# Designing a nanobody against an Actinomycetes contact-dependent growth inhibition immunity protein

Target sequence: MTAAPDPRRSVEQLTRSHWPDPPPGATRLVTVAHALRRRPVGELTVEQLRLLIGQRIDLPHLLPLALRVLRADPLAEGDLYPGDLLAAVLRCTAEDWSGCPGAEAEVRELARTSGIRP

Starting nanobody, numbered sequentially along the chain: QVQLQESGGGLEQAGDSLRLSCAASGLTFSTSAMGWFRQAPGKEREFVAYINWDDGRTYYTNSVKGRFTISRDNAKNTVYLQMNSLKPEDTAVYYCARGGSGIYGRLAEWAEYWGQGTQVTVSS

Structure prediction before any mutation:
Amino acid sequence: MTAAPDPRRSVEQLTRSHWPDPPPGATRLVTVAHALRRRPVGELTVEQLRLLIGQRIDLPHLLPLALRVLRADPLAEGDLYPGDLLAAVLRCTAEDWSGCPGAEAEVRELARTSGIRP
Amino acid sequence: QVQLQESGGGLEQAGDSLRLSCAASGLTFSTSAMGWFRQAPGKEREFVAYINWDDGRTYYTNSVKGRFTISRDNAKNTVYLQMNSLKPEDTAVYYCARGGSGIYGRLAEWAEYWGQGTQVTVSS
């Protein structure tokens, strides 16, 4: 289907959407999210991918990447428990999937066969 | 030029152990992540394990957790895969690969360099 994105590119580069620097006093979550958007996507850990998806950041690029990880290992684990990435993806809403045709059905099938719940 | 050479494959019985080695040349290991993939006949190449060079963290596909251990030796520019409690399902050609850290090490399409592979066969 579509060629995989260059793993050396960040989400900021892929979206061409440059967030201004976090304001002074920004929370750690805000500061981390800004930093992760500038990190090459191939260098994101499973936990960092889980974090961005949980914050609903740049889902049209991050959900397909998460699916590539989950096809290979539906029980891929960030910092919480085996399958915590899939659980985070399962919490996405219909609006979140609008940029990712067919992905919701695939994710539900992976969850069904692996026993993972949101 | 980067070259990766696997060794240590062989025929084992279920329950046995085997250690694979991957010798690298033509690069500095201090800036790379290294990993192992495997390919059974008629299947796609799948992720097994990788190690981040920066922090030494290791990651495994779920089916090998607790049985396989990835490690490296900087002085020898070598990455190892210790495979304990082998099962017939572990039968495959095992490939060493080099790429970036993070999820980059989990996705075969993002590996920059591959070894030639070493056959591991586990009989019941």

All structures and changes in binding described here are computed predictions, not measurements.

## The CDR3 loop

Q: Is predicted binding preserved, improved or reduced by the binder mutations G102->F/Y104->R?

A: Greatly reduced. Binder G102 only grazes target residues G42 to T45, while Y104 rests against target P7 and G42 and shares a backbone hydrogen bond with G42. The variant has no reliable pose. Crowding at 102 or the lost ring at 104 could be responsible.

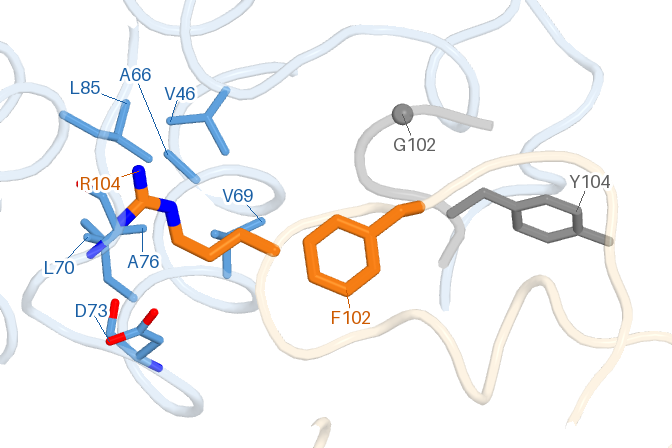
G102->F/Y104->R overlaid on the earlier pose near target V46, V69 and D73, with old side chains gray, new ones orange and target residues blue. Here and below, any dashes link polar atoms that lie close in one sampled model; the discussion ignores those that don't recur across predictions.

Q: Does Y104->R/L107->N/E112->R improve predicted recognition of the target?

A: No, it worsens sharply, and no dependable pose emerges. Besides the Y104 ring, the binder gives up L107, which lies against target R68 and V69, and E112, which forms a salt bridge with target R8. Added positive charge may be unwelcome near these arginines, but the three effects cannot be separated.

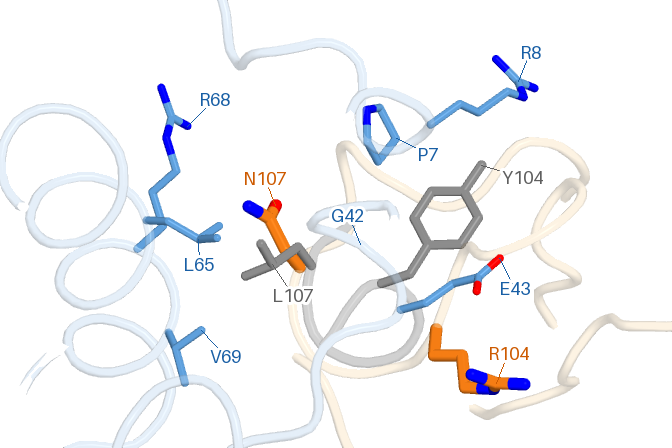
Y104->R and L107->N overlaid on the earlier pose, with target P7, R8, R68 and V69.

Q: Should the L107->K variant be expected to bind worse than the running best?

A: Yes, far worse, and it cannot be placed with confidence. Lysine probably suits this site poorly because it brings a positive charge to target R68 and the nonpolar V69.

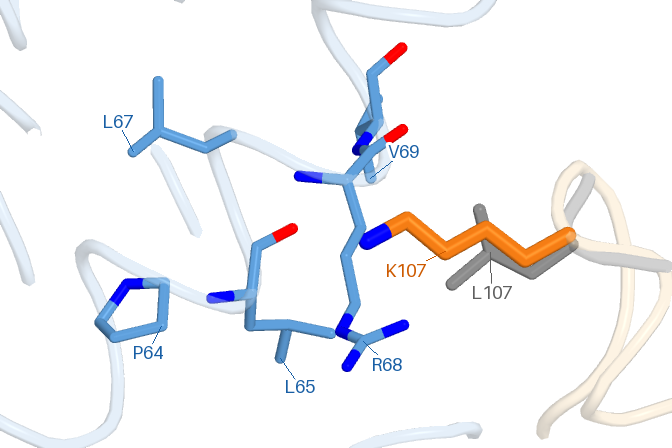
L107->K overlaid on the earlier pose, beside target L65, R68 and V69.

Q: How would R106->M change the binder's modelled engagement with the target?

A: It strengthens engagement greatly and becomes the running best. Binder R106 touches target V46 and forms a salt bridge with D73, whereas methionine lies against target V69. A flexible nonpolar chain may suit these valines better.

Contacts also shift outside CDR3. Binder F47 meets target A72, and binder R57 gains a salt bridge with target E77 and a hydrogen bond to the G78 backbone. Binder N62 and K65 release target L75 and E77.

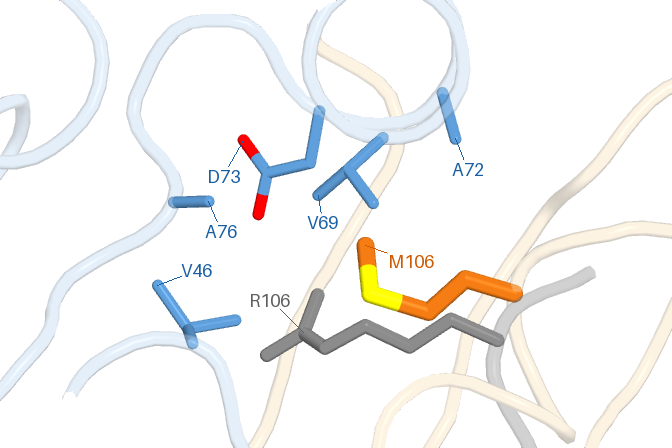
R106->M among target V46, V69 and D73.

Q: Does S101->R/G102->T weaken or strengthen the predicted association?

A: It weakens it greatly, leaving no trustworthy pose. Binder S101 and G102 only brush the target around G42 and E43. Larger residues may crowd this stretch or distort the loop, though either mutation could be the cause.

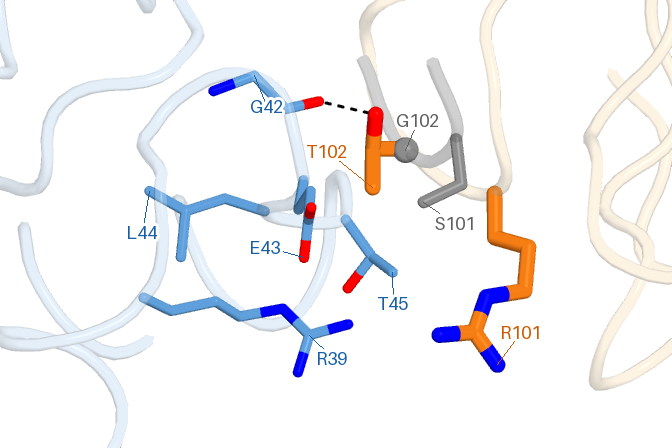
S101->R/G102->T near target G42, E43 and L44.

## The target's N-terminal loop and the patch around L65

Q: What is the computed verdict on W110->Y?

A: Detrimental. Binder W110 spans target A4, P5, P7, V41, G42 and L65 and hydrogen-bonds to the P5 backbone. Tyrosine retains only P7. Binder Y104 gains a hydrogen bond to the target P7 backbone, but binder E109 loses target A4. In this setting, the smaller ring seems to cover too little surface.

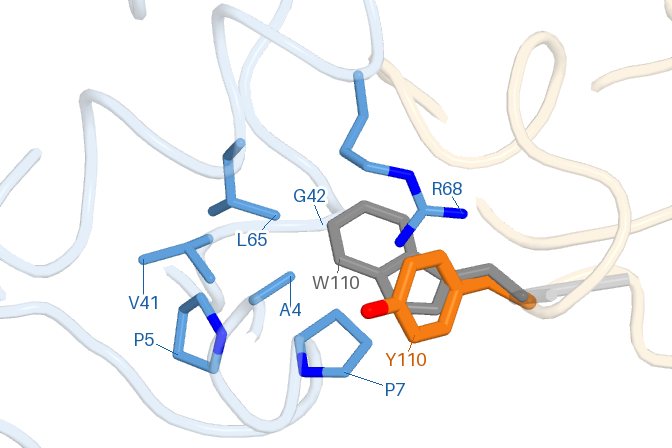
W110->Y with target A4, P5, P7 and L65.

Q: Is predicted binding preserved, improved or reduced following L107->R?

A: Greatly reduced, with no credible pose. Binder L107 sits against target R68, so an arginine here would probably put like charges together, echoing the lysine result.

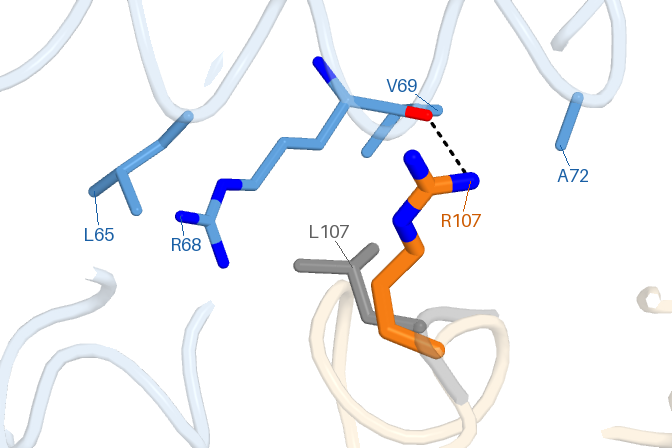
L107->R beside target L65, R68 and V69.

Q: Does S101->G/I103->L/W110->Y confer better modelled recognition?

A: Yes, recognition improves, and all three mutations enter the running best. Binder G101 makes only glancing contact, as serine did. L103 keeps isoleucine's backbone hydrogen bonds to target G42 and L44 and its contacts with L65 and V69, but loses packing against G42 and T45. Binder E109 again loses target A4.

This time Y110 reaches target A4, P7, G42 and L65 and hydrogen-bonds to the P5 backbone. Since tyrosine alone was unfavorable, the other mutations may help it settle, but neither is tested separately.

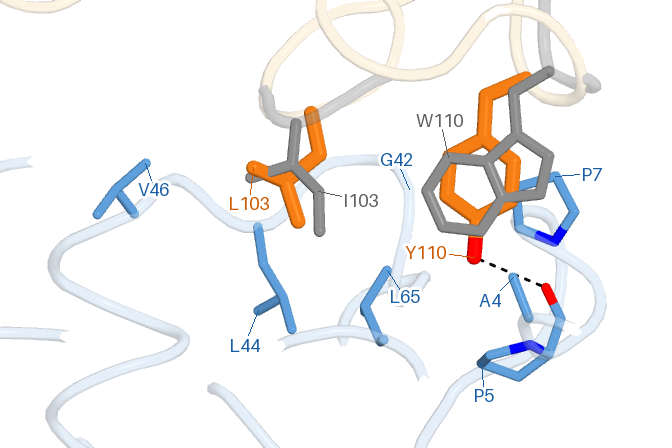
I103->L and W110->Y with target P5, P7, G42, L44 and L65.

Q: Should we expect L107->F to bind worse than the running best?

A: Yes, far worse. Phenylalanine touches target V69 as well as R68, and binder L103 and Y104 gain contacts with target V46 and P7. However, binder Y110 loses target A4 and its hydrogen bond to P5, and binder Y59 loses target D73. The bulky ring may push other parts of the interface out of position.

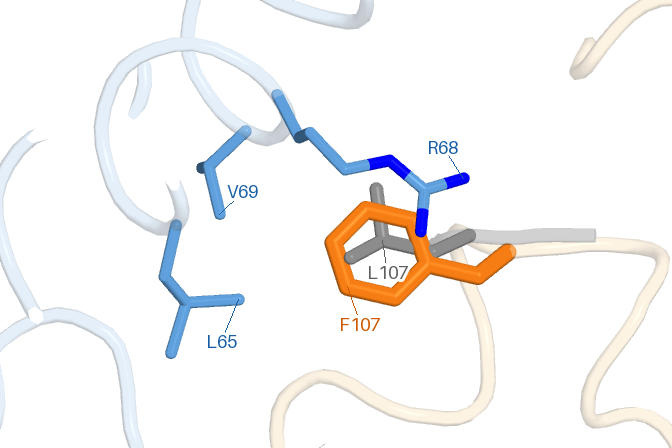
L107->F against target L65, R68 and V69.

Q: How would M106->L/Y110->F change predicted engagement?

A: They weaken it. Binder M106 lies against target V69, which leucine merely skims. F110 still touches target P5, P7, G42 and L65, but loses A4 and has no hydroxyl for a hydrogen bond to P5. Binder L103 regains target G42. Either shorter reach at 106 or the missing hydroxyl could explain the decline.

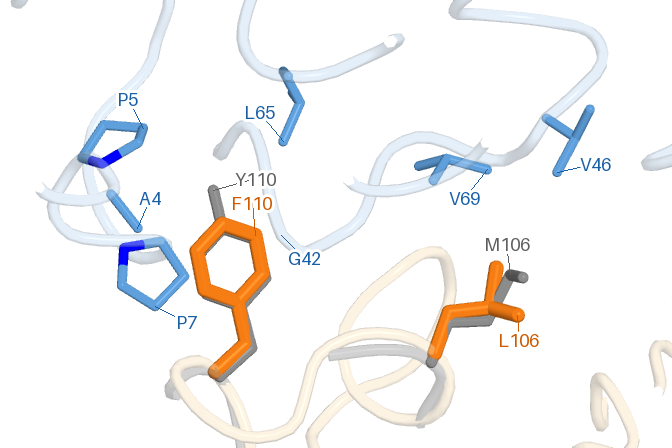
M106->L/Y110->F with target P5, P7, L65 and V69.

## Binder positions 101 to 107 and CDR2

Q: Does G101->S/G102->Y/L103->F weaken or strengthen the modelled association?

A: It weakens it greatly, and the pose becomes unreliable. The two glycines lie close to the target backbone, which binder L103 grips at G42 and L44 while touching L65 and V69. Two new rings may not fit here, although no single mutation can be blamed.

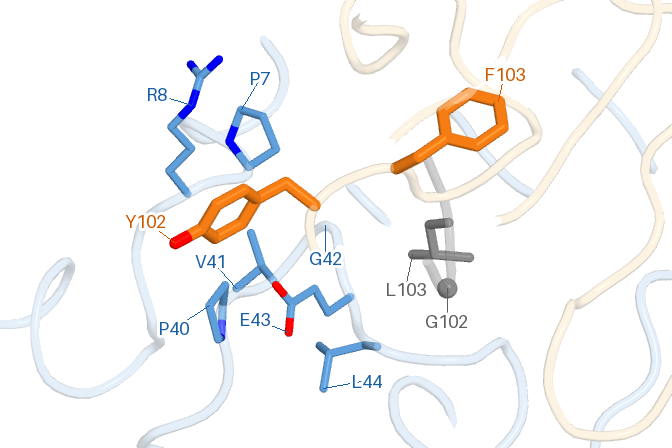
G102->Y and L103->F overlaid on the earlier pose, near target G42, E43 and L44.

Q: What is the predicted verdict on G105->M?

A: Beneficial, so it joins the running best. Neither residue makes steady contact with the target, so direct contacts do not explain the gain. Elsewhere, binder N62 hydrogen-bonds through its backbone to target D73 and touches L75, and binder K65 recovers its salt bridge with target E77. The contacts that F47 and R57 gained earlier disappear. Methionine may act indirectly through the loop's shape.

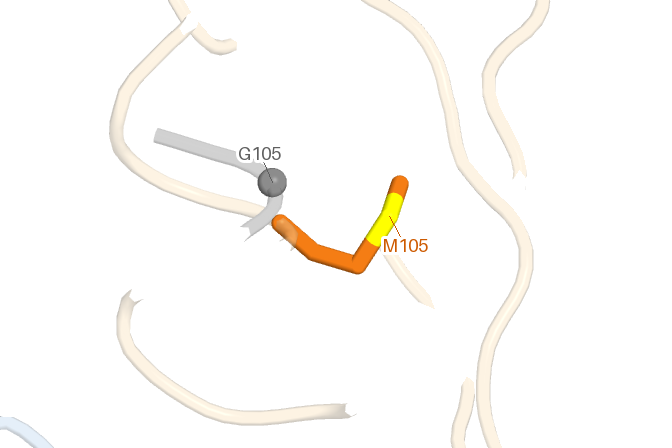
G105->M, with no target residue close enough to be drawn.

Q: Is computed binding preserved, improved or reduced following L103->V/L107->Y?

A: Greatly reduced, with no convincing pose. Binder L103 now reaches target G42, L49 and L65, and L107 covers target R68 and V69. Valine may be too short, while tyrosine repeats the aromatic bulk that fared poorly with phenylalanine at 107.

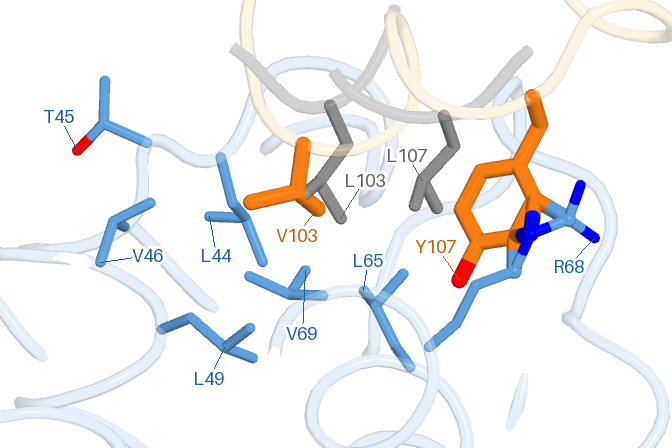
L103->V/L107->Y overlaid on the earlier pose, with target L49, L65, R68 and V69.

Q: Does R57->T/L107->I improve predicted recognition?

A: Yes, and both mutations enter the running best. In CDR2, binder R57 only grazes target D79, and threonine makes no lasting contact. I107 keeps target R68 and V69 and adds L65, while binder L103 gains packing against target L44. Isoleucine's branching plausibly fits this patch better, but its effect is not isolated from that of T57.

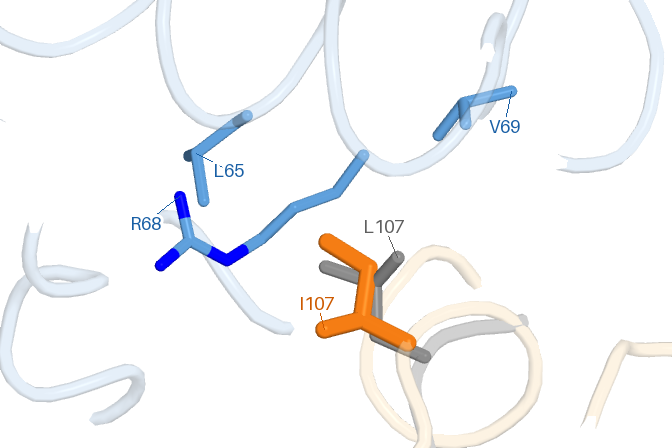
L107->I against target L65, R68 and V69.

Q: Is G102->M expected to bind worse than the running best?

A: Yes, far worse. Methionine contacts target T45 and V46, but binder L103 loses target L49 and L65, and binder Y104 loses target E43. The new side chain appears to dislodge its neighbors, consistent with the poor showing of every variant that replaces G102.

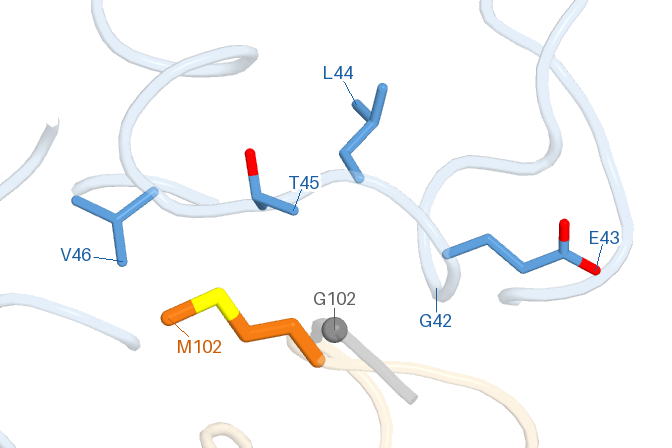
G102->M beside target G42, E43, L44, T45 and V46.

## What this target wants from a binder

The best design overall carries R57->T/S101->G/I103->L/G105->M/R106->M/L107->I/W110->Y. It is predicted to bind far better than the start, with a confidently modelled interface.

Final sequence: QVQLQESGGGLEQAGDSLRLSCAASGLTFSTSAMGWFRQAPGKEREFVAYINWDDGTTYYTNSVKGRFTISRDNAKNTVYLQMNSLKPEDTAVYYCARGGGGLYMMIAEYAEYWGQGTQVTVSS

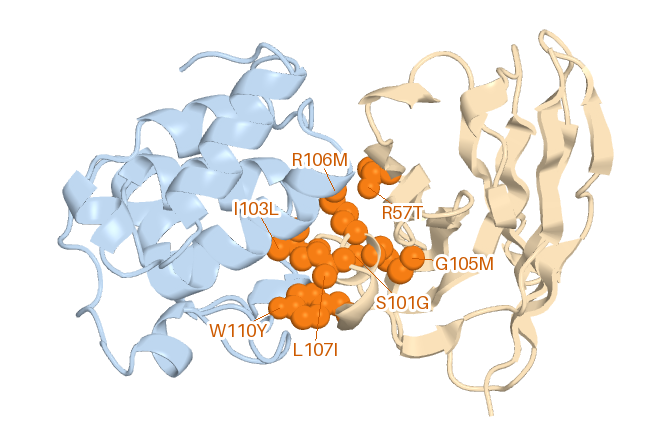
The final complex, with the target pale blue, the binder pale orange and side chains that differ from the start as orange spheres.

The predictions favor a largely nonpolar CDR3 anchored to the target backbone. Binder L103 and Y104 supply backbone hydrogen bonds at target G42 and L44, with leucine reaching L49 and L65 and tyrosine covering P7. Position 106 favors methionine over arginine near target V46. Position 107 suits a medium-sized aliphatic side chain against target L65, R68 and V69. Position 110 takes an aromatic ring able to hydrogen-bond to target P5, with tyrosine favored only alongside G101 and L103. Methionine at 105 appears to help indirectly.

Polar contacts complete the modelled interface. Binder E109 and K65 form salt bridges with target R68 and E77, while binder Y59, T61 and N62 hydrogen-bond to target E77 or D73.

The predictions argue for keeping glycine at 102, avoiding positive charge or aromatic bulk at 107, and being wary of any new contact that displaces L103 or Y110.